# Fitting an antibody to a bacterial glutathione S-transferase domain protein

How does an antibody grip a surface that offers so little to hold? This site, on a glutathione S-transferase domain protein from Alphaproteobacteria, is largely helical and rich in small alanine and valine side chains, with charged residues nearby. A binder has to cover the nonpolar patch while accommodating those charges and the exposed backbone.

Target sequence: MTPAYKILTVSEWAVAEAAGLYEGSDVDRADGFIHLSTDAQLHETARKHYAGRDDLMILTLDADHPPLKALIRWEPSRGGALFPHIYGDLRTEWVMAARPASVDADGRLRIDP

Starting antibody Fv: VH: EVQLQESGPSLVKPSQTLSLTCSVTGDSTTSHSWSWIRKFPGNKLEYMGYILKFGLTIYHPSLKSRISITRDTSKNQHYLQLSSVTTEDTATYYCANNPYGYWGEGTLVTVSA VL: DIVLTQSPATLSVTPGDSVSLSCRASQSLERRVHWYQQKSHESPRLLIKYASKLQSGIPSRFSGSGSGTDFTLSINSVETEDFGMYFCQQMYTTFFTFGGGTKLEIK

The two are predicted to dock like this:
Amino acid sequence: MTPAYKILTVSEWAVAEAAGLYEGSDVDRADGFIHLSTDAQLHETARKHYAGRDDLMILTLDADHPPLKALIRWEPSRGGALFPHIYGDLRTEWVMAARPASVDADGRLRIDP
Amino acid sequence: EVQLQESGPSLVKPSQTLSLTCSVTGDSTTSHSWSWIRKFPGNKLEYMGYILKFGLTIYHPSLKSRISITRDTSKNQHYLQLSSVTTEDTATYYCANNPYGYWGEGTLVTVSA
Amino acid sequence: DIVLTQSPATLSVTPGDSVSLSCRASQSLERRVHWYQQKSHESPRLLIKYASKLQSGIPSRFSGSGSGTDFTLSINSVETEDFGMYFCQQMYTTFFTFGGGTKLEIK
């Protein structure tokens, strides 16, 4: 099991879970893949892109789950580290956990249990 | 195979609380999102609200002050409560499994003095 | 506040006819429109997700098309079992809504 994480809005998740499929954020669709973070990358992603948001969800995925693994490419991003990217749609049945979260104005991520 | 069955009173007096149970077999109430939908006389459908896989609830704004959707995972059931009913709440009430579009058989609730 | 307007309200046809049912949205929904059938004395049944994805177990005479604000459900050669109500539904925002329905009835 290799955990990977997706930050999205509560509204995005509500629609996706109801429909069974997450197509990605506007940024994901413009880039052509769904952006994920490793555990080591999650807090910096939250700080850089989601500061001041109180309407978030954190999804936990298993990057080794065979149907998901077939869609994942590990690609360099800013700083040269490899980030997991989903080339395709995320089926909501692949999500292991979805937890409400917020990022304060200072960029600190808080995840509800 | 997922099966859904609504149960509860068929007659409710104005100002009382309508309480319905959806019993689920073949799946867990925590495996998918679950909805309550009603059909008025005249074939108008209204999506009342839903509970997400991980427990977050979303309610239609027109019902927000009167509606509660909850679940009991040990009984594999989810529940609708609608307070302060009027004759305008007379409808057939359905529970549904959002990702697969499966609906229960529905239960007619008449609100009458 | 997304309004879905279905037309016609009633469509009277003879079995064997091919028909199209319209669903128009008050704003772009991309492809996030779904179609349901409700026959007399039955629960609604999902036919099509995401404008055009035919669900398992639904006859191939059903098809869906459209994107943005205009969506169509087509039935190629209507069979007697197809008579009933048809609803479109949007899942674009968190507050899902249905169209008013089209009744497909025998001429």

All structures and binding changes here come from computation, not from laboratory measurement.

Binder residues carry the label HC (heavy chain) or LC (light chain) and are numbered sequentially along each chain, not by an antibody numbering scheme. Residues without a chain label belong to the target. Each mutant is compared with the reference, the best design so far.

## 1. HC position 58

What would you expect HC isoleucine 58 to phenylalanine to do to binding strength, if anything? Probably nothing, according to the prediction.

Both side chains pack on target Ala14 from CDR-H2, so the larger ring finds no new partner. Contacts shift elsewhere, with LC Lys53 replacing LC Arg32 in a salt bridge to Glu23, but bring no net benefit. The starting design remains the reference.

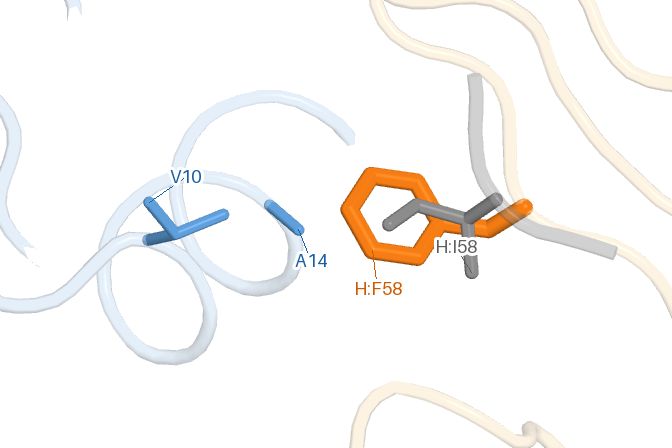
HC isoleucine 58 to phenylalanine near Val10 and Ala14, with the old side chain gray, the new one orange and target residues blue. Throughout, dashed lines are the polar contacts of just the one model drawn; a bond that most other predictions lack is treated as absent in the text.

## 2. HC position 33

What happens to binding in the HC serine 33 to alanine mutant? It likely stays put.

This CDR-H1 residue packs on target Glu17 with or without its hydroxyl, which suggests that the hydroxyl contributes little. The substitution is not kept.

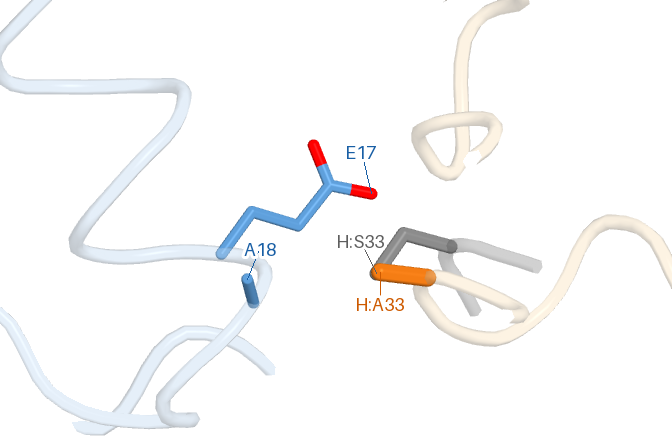
HC serine 33 to alanine beside target Glu17 and Ala18.

## 3. LC position 96

Would you expect LC phenylalanine 96 to valine to loosen the binder's hold? Yes, the predicted hold loosens sharply.

In the reference, this CDR-L3 ring packs on target Val15 and Ala18. The mutant has no reliable modelled pose. Valine is nonpolar too, but may be too short to reach these small residues. Phenylalanine stays.

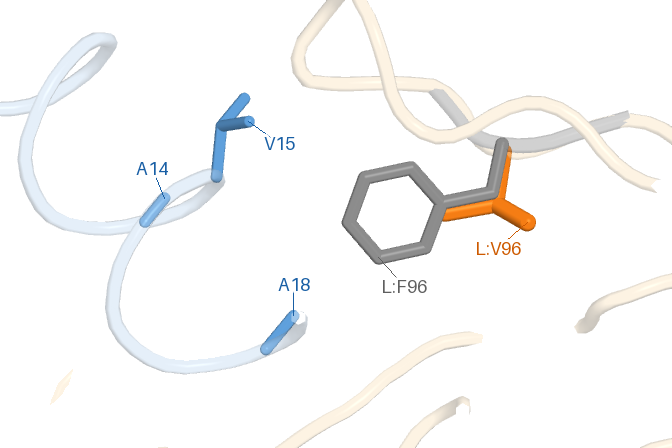
LC phenylalanine 96 to valine, overlaid on the reference pose, with target Ala14, Val15 and Ala18.

## 4. HC position 54

What should HC threonine in place of phenylalanine 54 do to binding? Probably nothing: the prediction is about level.

The CDR-H2 ring packs on target Trp13 and Ala98, whereas threonine only grazes Met57 and Ala98. LC Tyr50 meanwhile gains a hydrogen bond to the Leu21 backbone. Either the ring is dispensable or its loss is offset. The reference is unchanged.

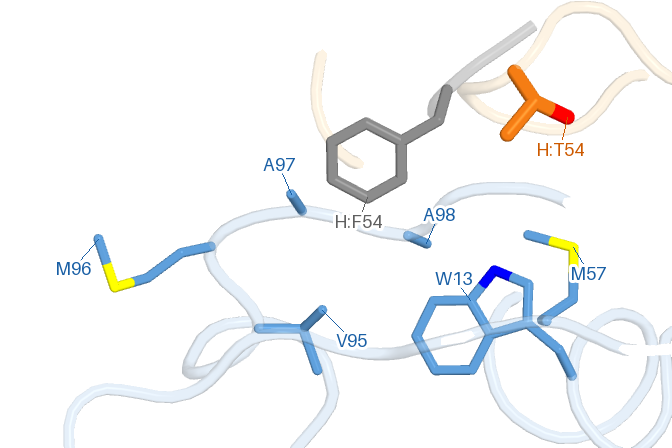
HC phenylalanine 54 to threonine near target Trp13, Met57 and Ala98.

## 5. LC position 96

How does binding respond to LC phenylalanine 96 to asparagine? It likely goes down a long way.

The ring that covers target Val15 and Ala18 gives way to a short polar amide, and the complex cannot be modelled with confidence. Asparagine plausibly lacks both the reach and the nonpolar surface for this patch. The mutant is dropped.

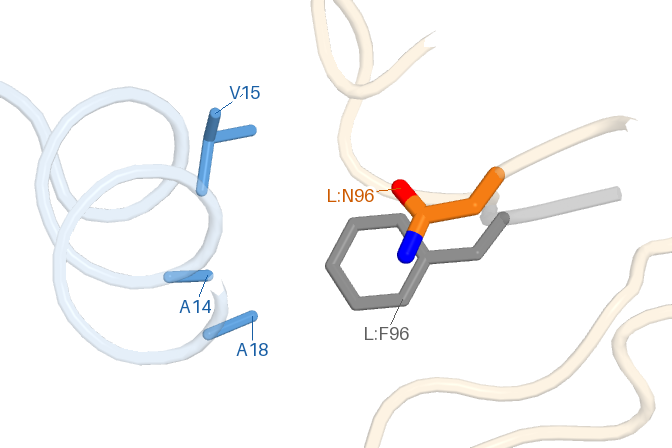
LC phenylalanine 96 to asparagine with target Ala14, Val15 and Ala18.

## 6. HC positions 50 and 99

Would HC tyrosine 50 to serine, together with HC proline 99 to serine, loosen the hold? Yes, it is predicted to loosen greatly.

In the reference, HC Tyr50 packs on target Ala14, and HC Pro99 in CDR-H3 lightly brushes Glu17 through Gly20. No dependable pose emerges for the mutant. Lost aromatic bulk or a more flexible loop could be responsible, and this pair cannot separate them. Neither substitution is kept.

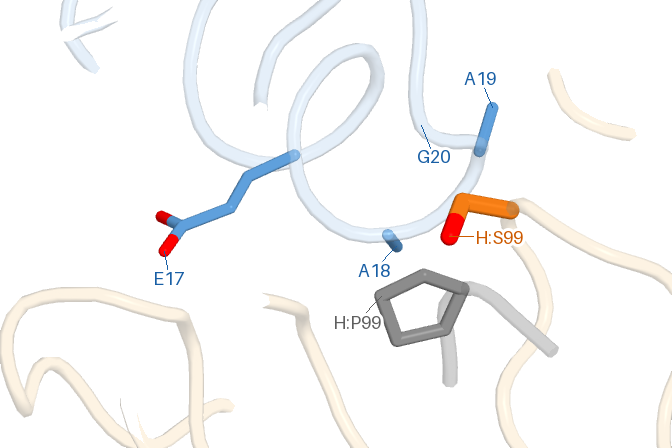
HC proline 99 to serine beside target Glu17, Ala18, Ala19 and Gly20.

## 7. HC positions 52 and 58

What would you expect from combining HC leucine 52 to isoleucine with HC isoleucine 58 to phenylalanine? Probably stronger binding, the model says.

Both CDR-H2 positions keep their partners: HC 52 packs on target Ala14 and Glu17, and HC 58 on Ala14. HC Pro99 now packs on Ala19 and Gly20, perhaps reflecting a subtly better seating on the helix. HC Phe58 alone was neutral, but HC Ile52 is untested alone, so the gain may need both. This double mutant becomes the reference.

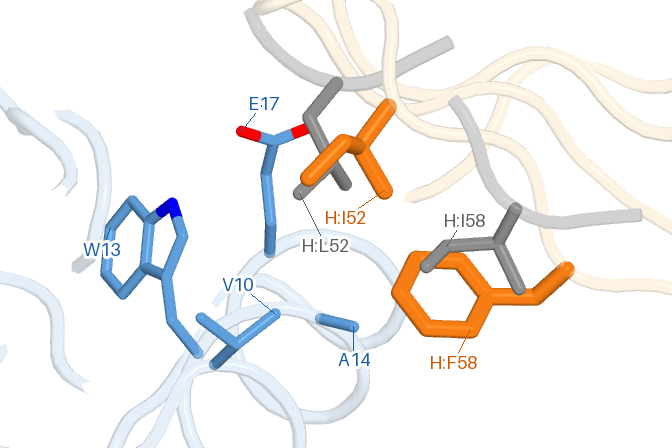
HC leucine 52 to isoleucine and isoleucine 58 to phenylalanine, with target Val10, Trp13, Ala14 and Glu17.

## 8. LC position 96

What happens to binding with LC phenylalanine 96 to methionine? It likely goes down.

Packing on target Val15 and Ala18 dwindles to a faint contact with Ala18, and HC Pro99 loses its packing on Ala19. Methionine is long and nonpolar, which may explain a milder penalty than with valine or asparagine, but it lacks a broad, rigid face. Phenylalanine is retained.

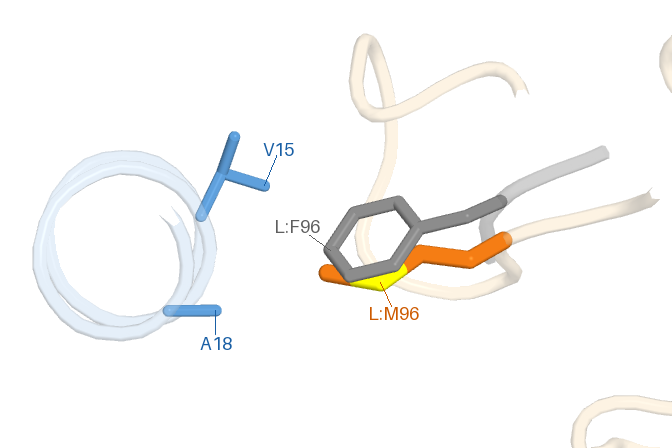
LC phenylalanine 96 to methionine against target Val15 and Ala18.

## 9. HC position 56

Would you expect HC leucine 56 to arginine to loosen the hold? Yes, and by a wide margin in the prediction.

This CDR-H2 leucine only skims target Val10, yet the mutant yields no trustworthy pose. So slight a contact does not explain the loss, though a long, charged side chain may sit poorly beside a nonpolar one. The reference stands.

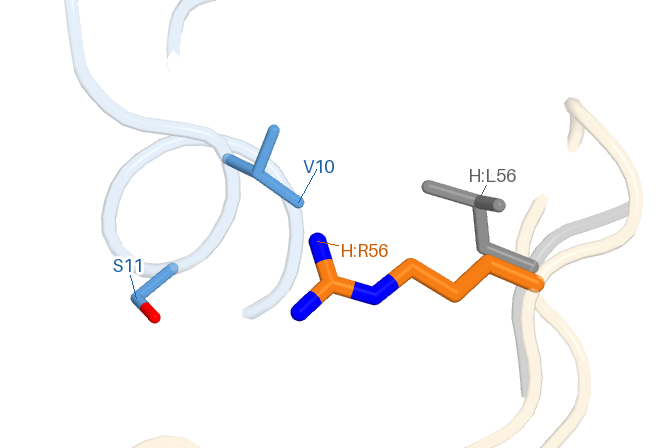
HC leucine 56 to arginine, overlaid on the reference pose, near target Val10 and Ser11.

## 10. HC position 53

What might HC lysine 53 to serine do to binding strength? Probably strengthen it, by the computed result.

Lysine looks like a natural partner for target Glu17, but here it packs against the glutamate and bonds to it through the backbone, without a salt bridge. Serine keeps that backbone hydrogen bond and adds one from its side chain. A short, well-placed hydroxyl seems to suit the carboxylate better than a flexible amine, even though HC Ile52 stops packing on Glu17. The mutant becomes the reference.

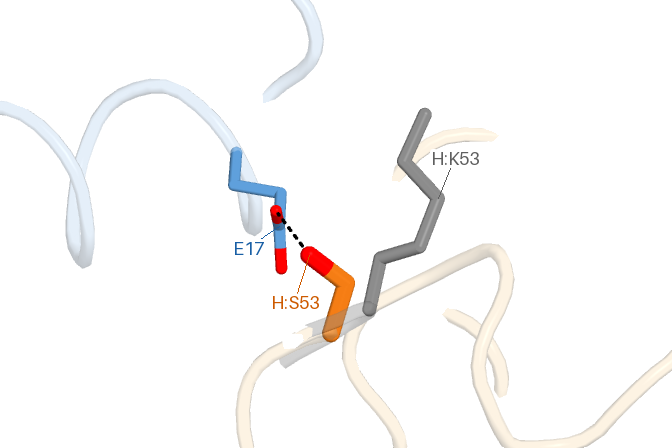
HC lysine 53 to serine beside target Glu17.

## 11. HC position 33 and LC position 53

What happens when HC serine 33 to lysine is paired with LC lysine 53 to leucine? Binding likely goes down steeply.

HC Ser33 packs on target Ala18 in the current reference, while the lysine packs on Glu17 without forming a salt bridge. In CDR-L2, leucine gives up the salt bridge to Asp89 and just brushes Leu21, although LC Arg31 picks up Asp89. Crowding at the first site or lost charge at the second could be the cause. Both substitutions are discarded.

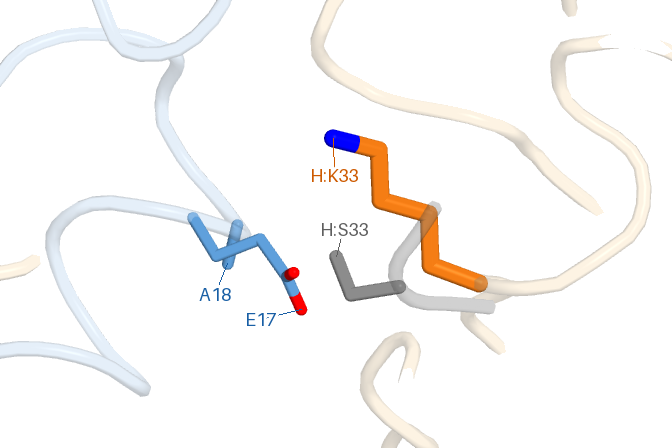
HC serine 33 to lysine near target Glu17 and Ala18.

## 12. HC position 50

Would HC tyrosine 50 to glutamine loosen the hold? Yes, the modelled hold is far weaker.

Tyrosine makes only glancing contact with target Ala14 in this reference, and glutamine similarly grazes Ala14 and Ala18. These contacts do not account for the drop. The ring may support neighbouring binder loops, which would also fit the result for the double serine mutant. Tyrosine stays.

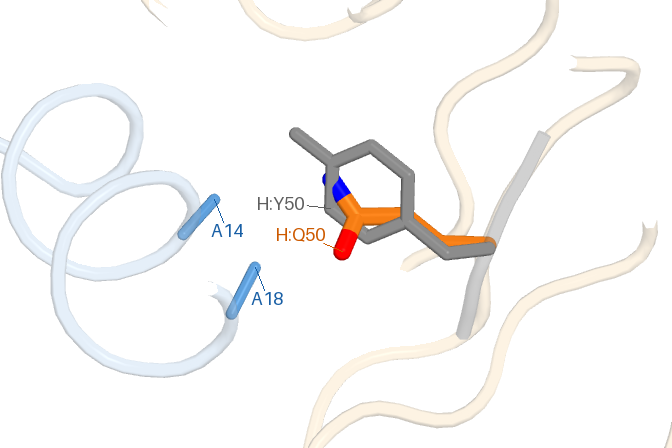
HC tyrosine 50 to glutamine with target Ala14 and Ala18.

## 13. LC position 96

What would you expect LC phenylalanine 96 to valine to do in the current reference? Probably weaken binding severely, as predicted before.

Valine makes no lasting target contact where the ring covers Val15 and Ala18, and LC Met91 loses its packing on Ala19. The heavy-chain gains apparently cannot make up for this gap. The reference is kept.

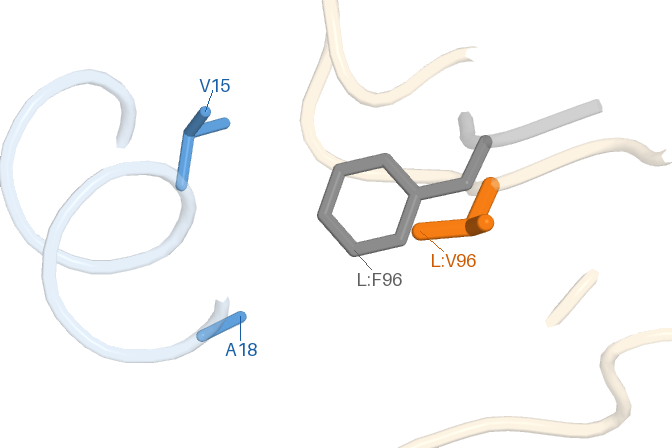
LC phenylalanine 96 to valine facing target Val15 and Ala18.

## 14. HC position 99

What happens to binding in the HC proline 99 to alanine mutant? It likely goes up.

Proline packs on target Ala18 and Gly20, while alanine makes a backbone-to-backbone hydrogen bond with Ala18. Proline has no backbone NH, so replacing it plausibly supplies a donor for a carbonyl near the helix end. Serine has that NH too, but was tried only alongside the loss of HC Tyr50.

Elsewhere, HC Tyr50 gains packing on Ala18, and the Glu23 salt bridge passes from LC Arg32 to LC Lys53. This mutant is the new reference.

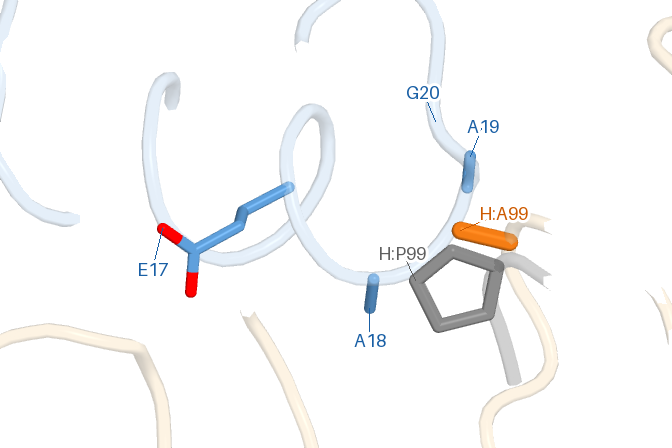
HC proline 99 to alanine with target Glu17, Ala18, Ala19 and Gly20.

## 15. HC position 54

Would you expect HC phenylalanine 54 to valine to loosen the hold? No, it is predicted to tighten it.

The ring packs on target Met57 and Pro100 in this reference, whereas valine packs on Met57 and Ala98, both in strands. A compact nonpolar group may fit this surface more neatly. Threonine, similar in shape but polar, only grazed these residues and gave no gain, though in an earlier reference. Valine is carried forward.

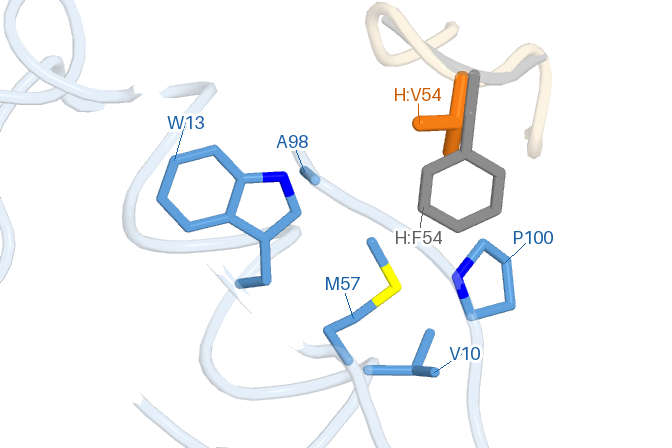
HC phenylalanine 54 to valine among target Val10, Trp13, Met57, Ala98 and Pro100.

## The resulting design

The best design carries HC Ile52, Ser53, Val54, Phe58 and Ala99, with the light chain unchanged. It has a confidently modelled interface and is predicted to bind far better than the starting antibody.

Final sequence: VH: EVQLQESGPSLVKPSQTLSLTCSVTGDSTTSHSWSWIRKFPGNKLEYMGYIISVGLTFYHPSLKSRISITRDTSKNQHYLQLSSVTTEDTATYYCANNAYGYWGEGTLVTVSA VL: DIVLTQSPATLSVTPGDSVSLSCRASQSLERRVHWYQQKSHESPRLLIKYASKLQSGIPSRFSGSGSGTDFTLSINSVETEDFGMYFCQQMYTTFFTFGGGTKLEIK

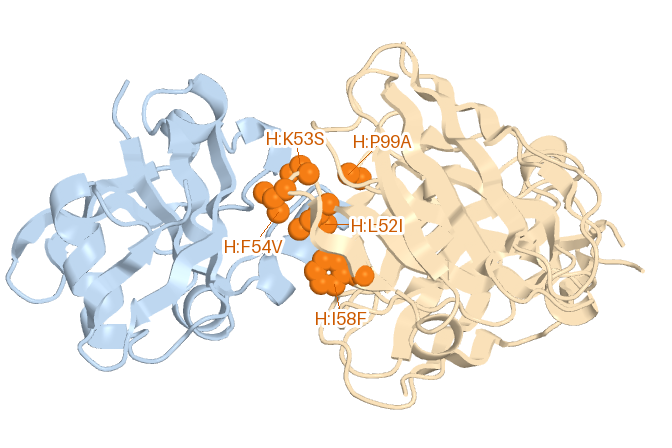
The final complex, with the target pale blue, the binder pale orange and side chains that differ from the start as orange spheres.

## What this target wants

The predictions favor broad nonpolar cover over target Ala14, Val15 and Ala18. That means keeping the aromatic rings of LC Phe96 and HC Tyr50, with HC Ile52 and Phe58 together on Ala14. Against target Met57 and Ala98, they favor a compact valine at HC 54.

Among polar contacts, they favor serine at HC 53 to bond with Glu17, and alanine at HC 99 to bond with the Ala18 backbone. The final model also has LC Lys53 pairing with Glu23 and Asp89, and LC Lys49 and Tyr50 bonding to the target backbone, though none of these is tested alone.

The predictions argue against smaller or more flexible residues at LC 96, polar replacements for the HC Tyr50 ring, arginine at HC 56, and lysine at HC 33 combined with leucine at LC 53.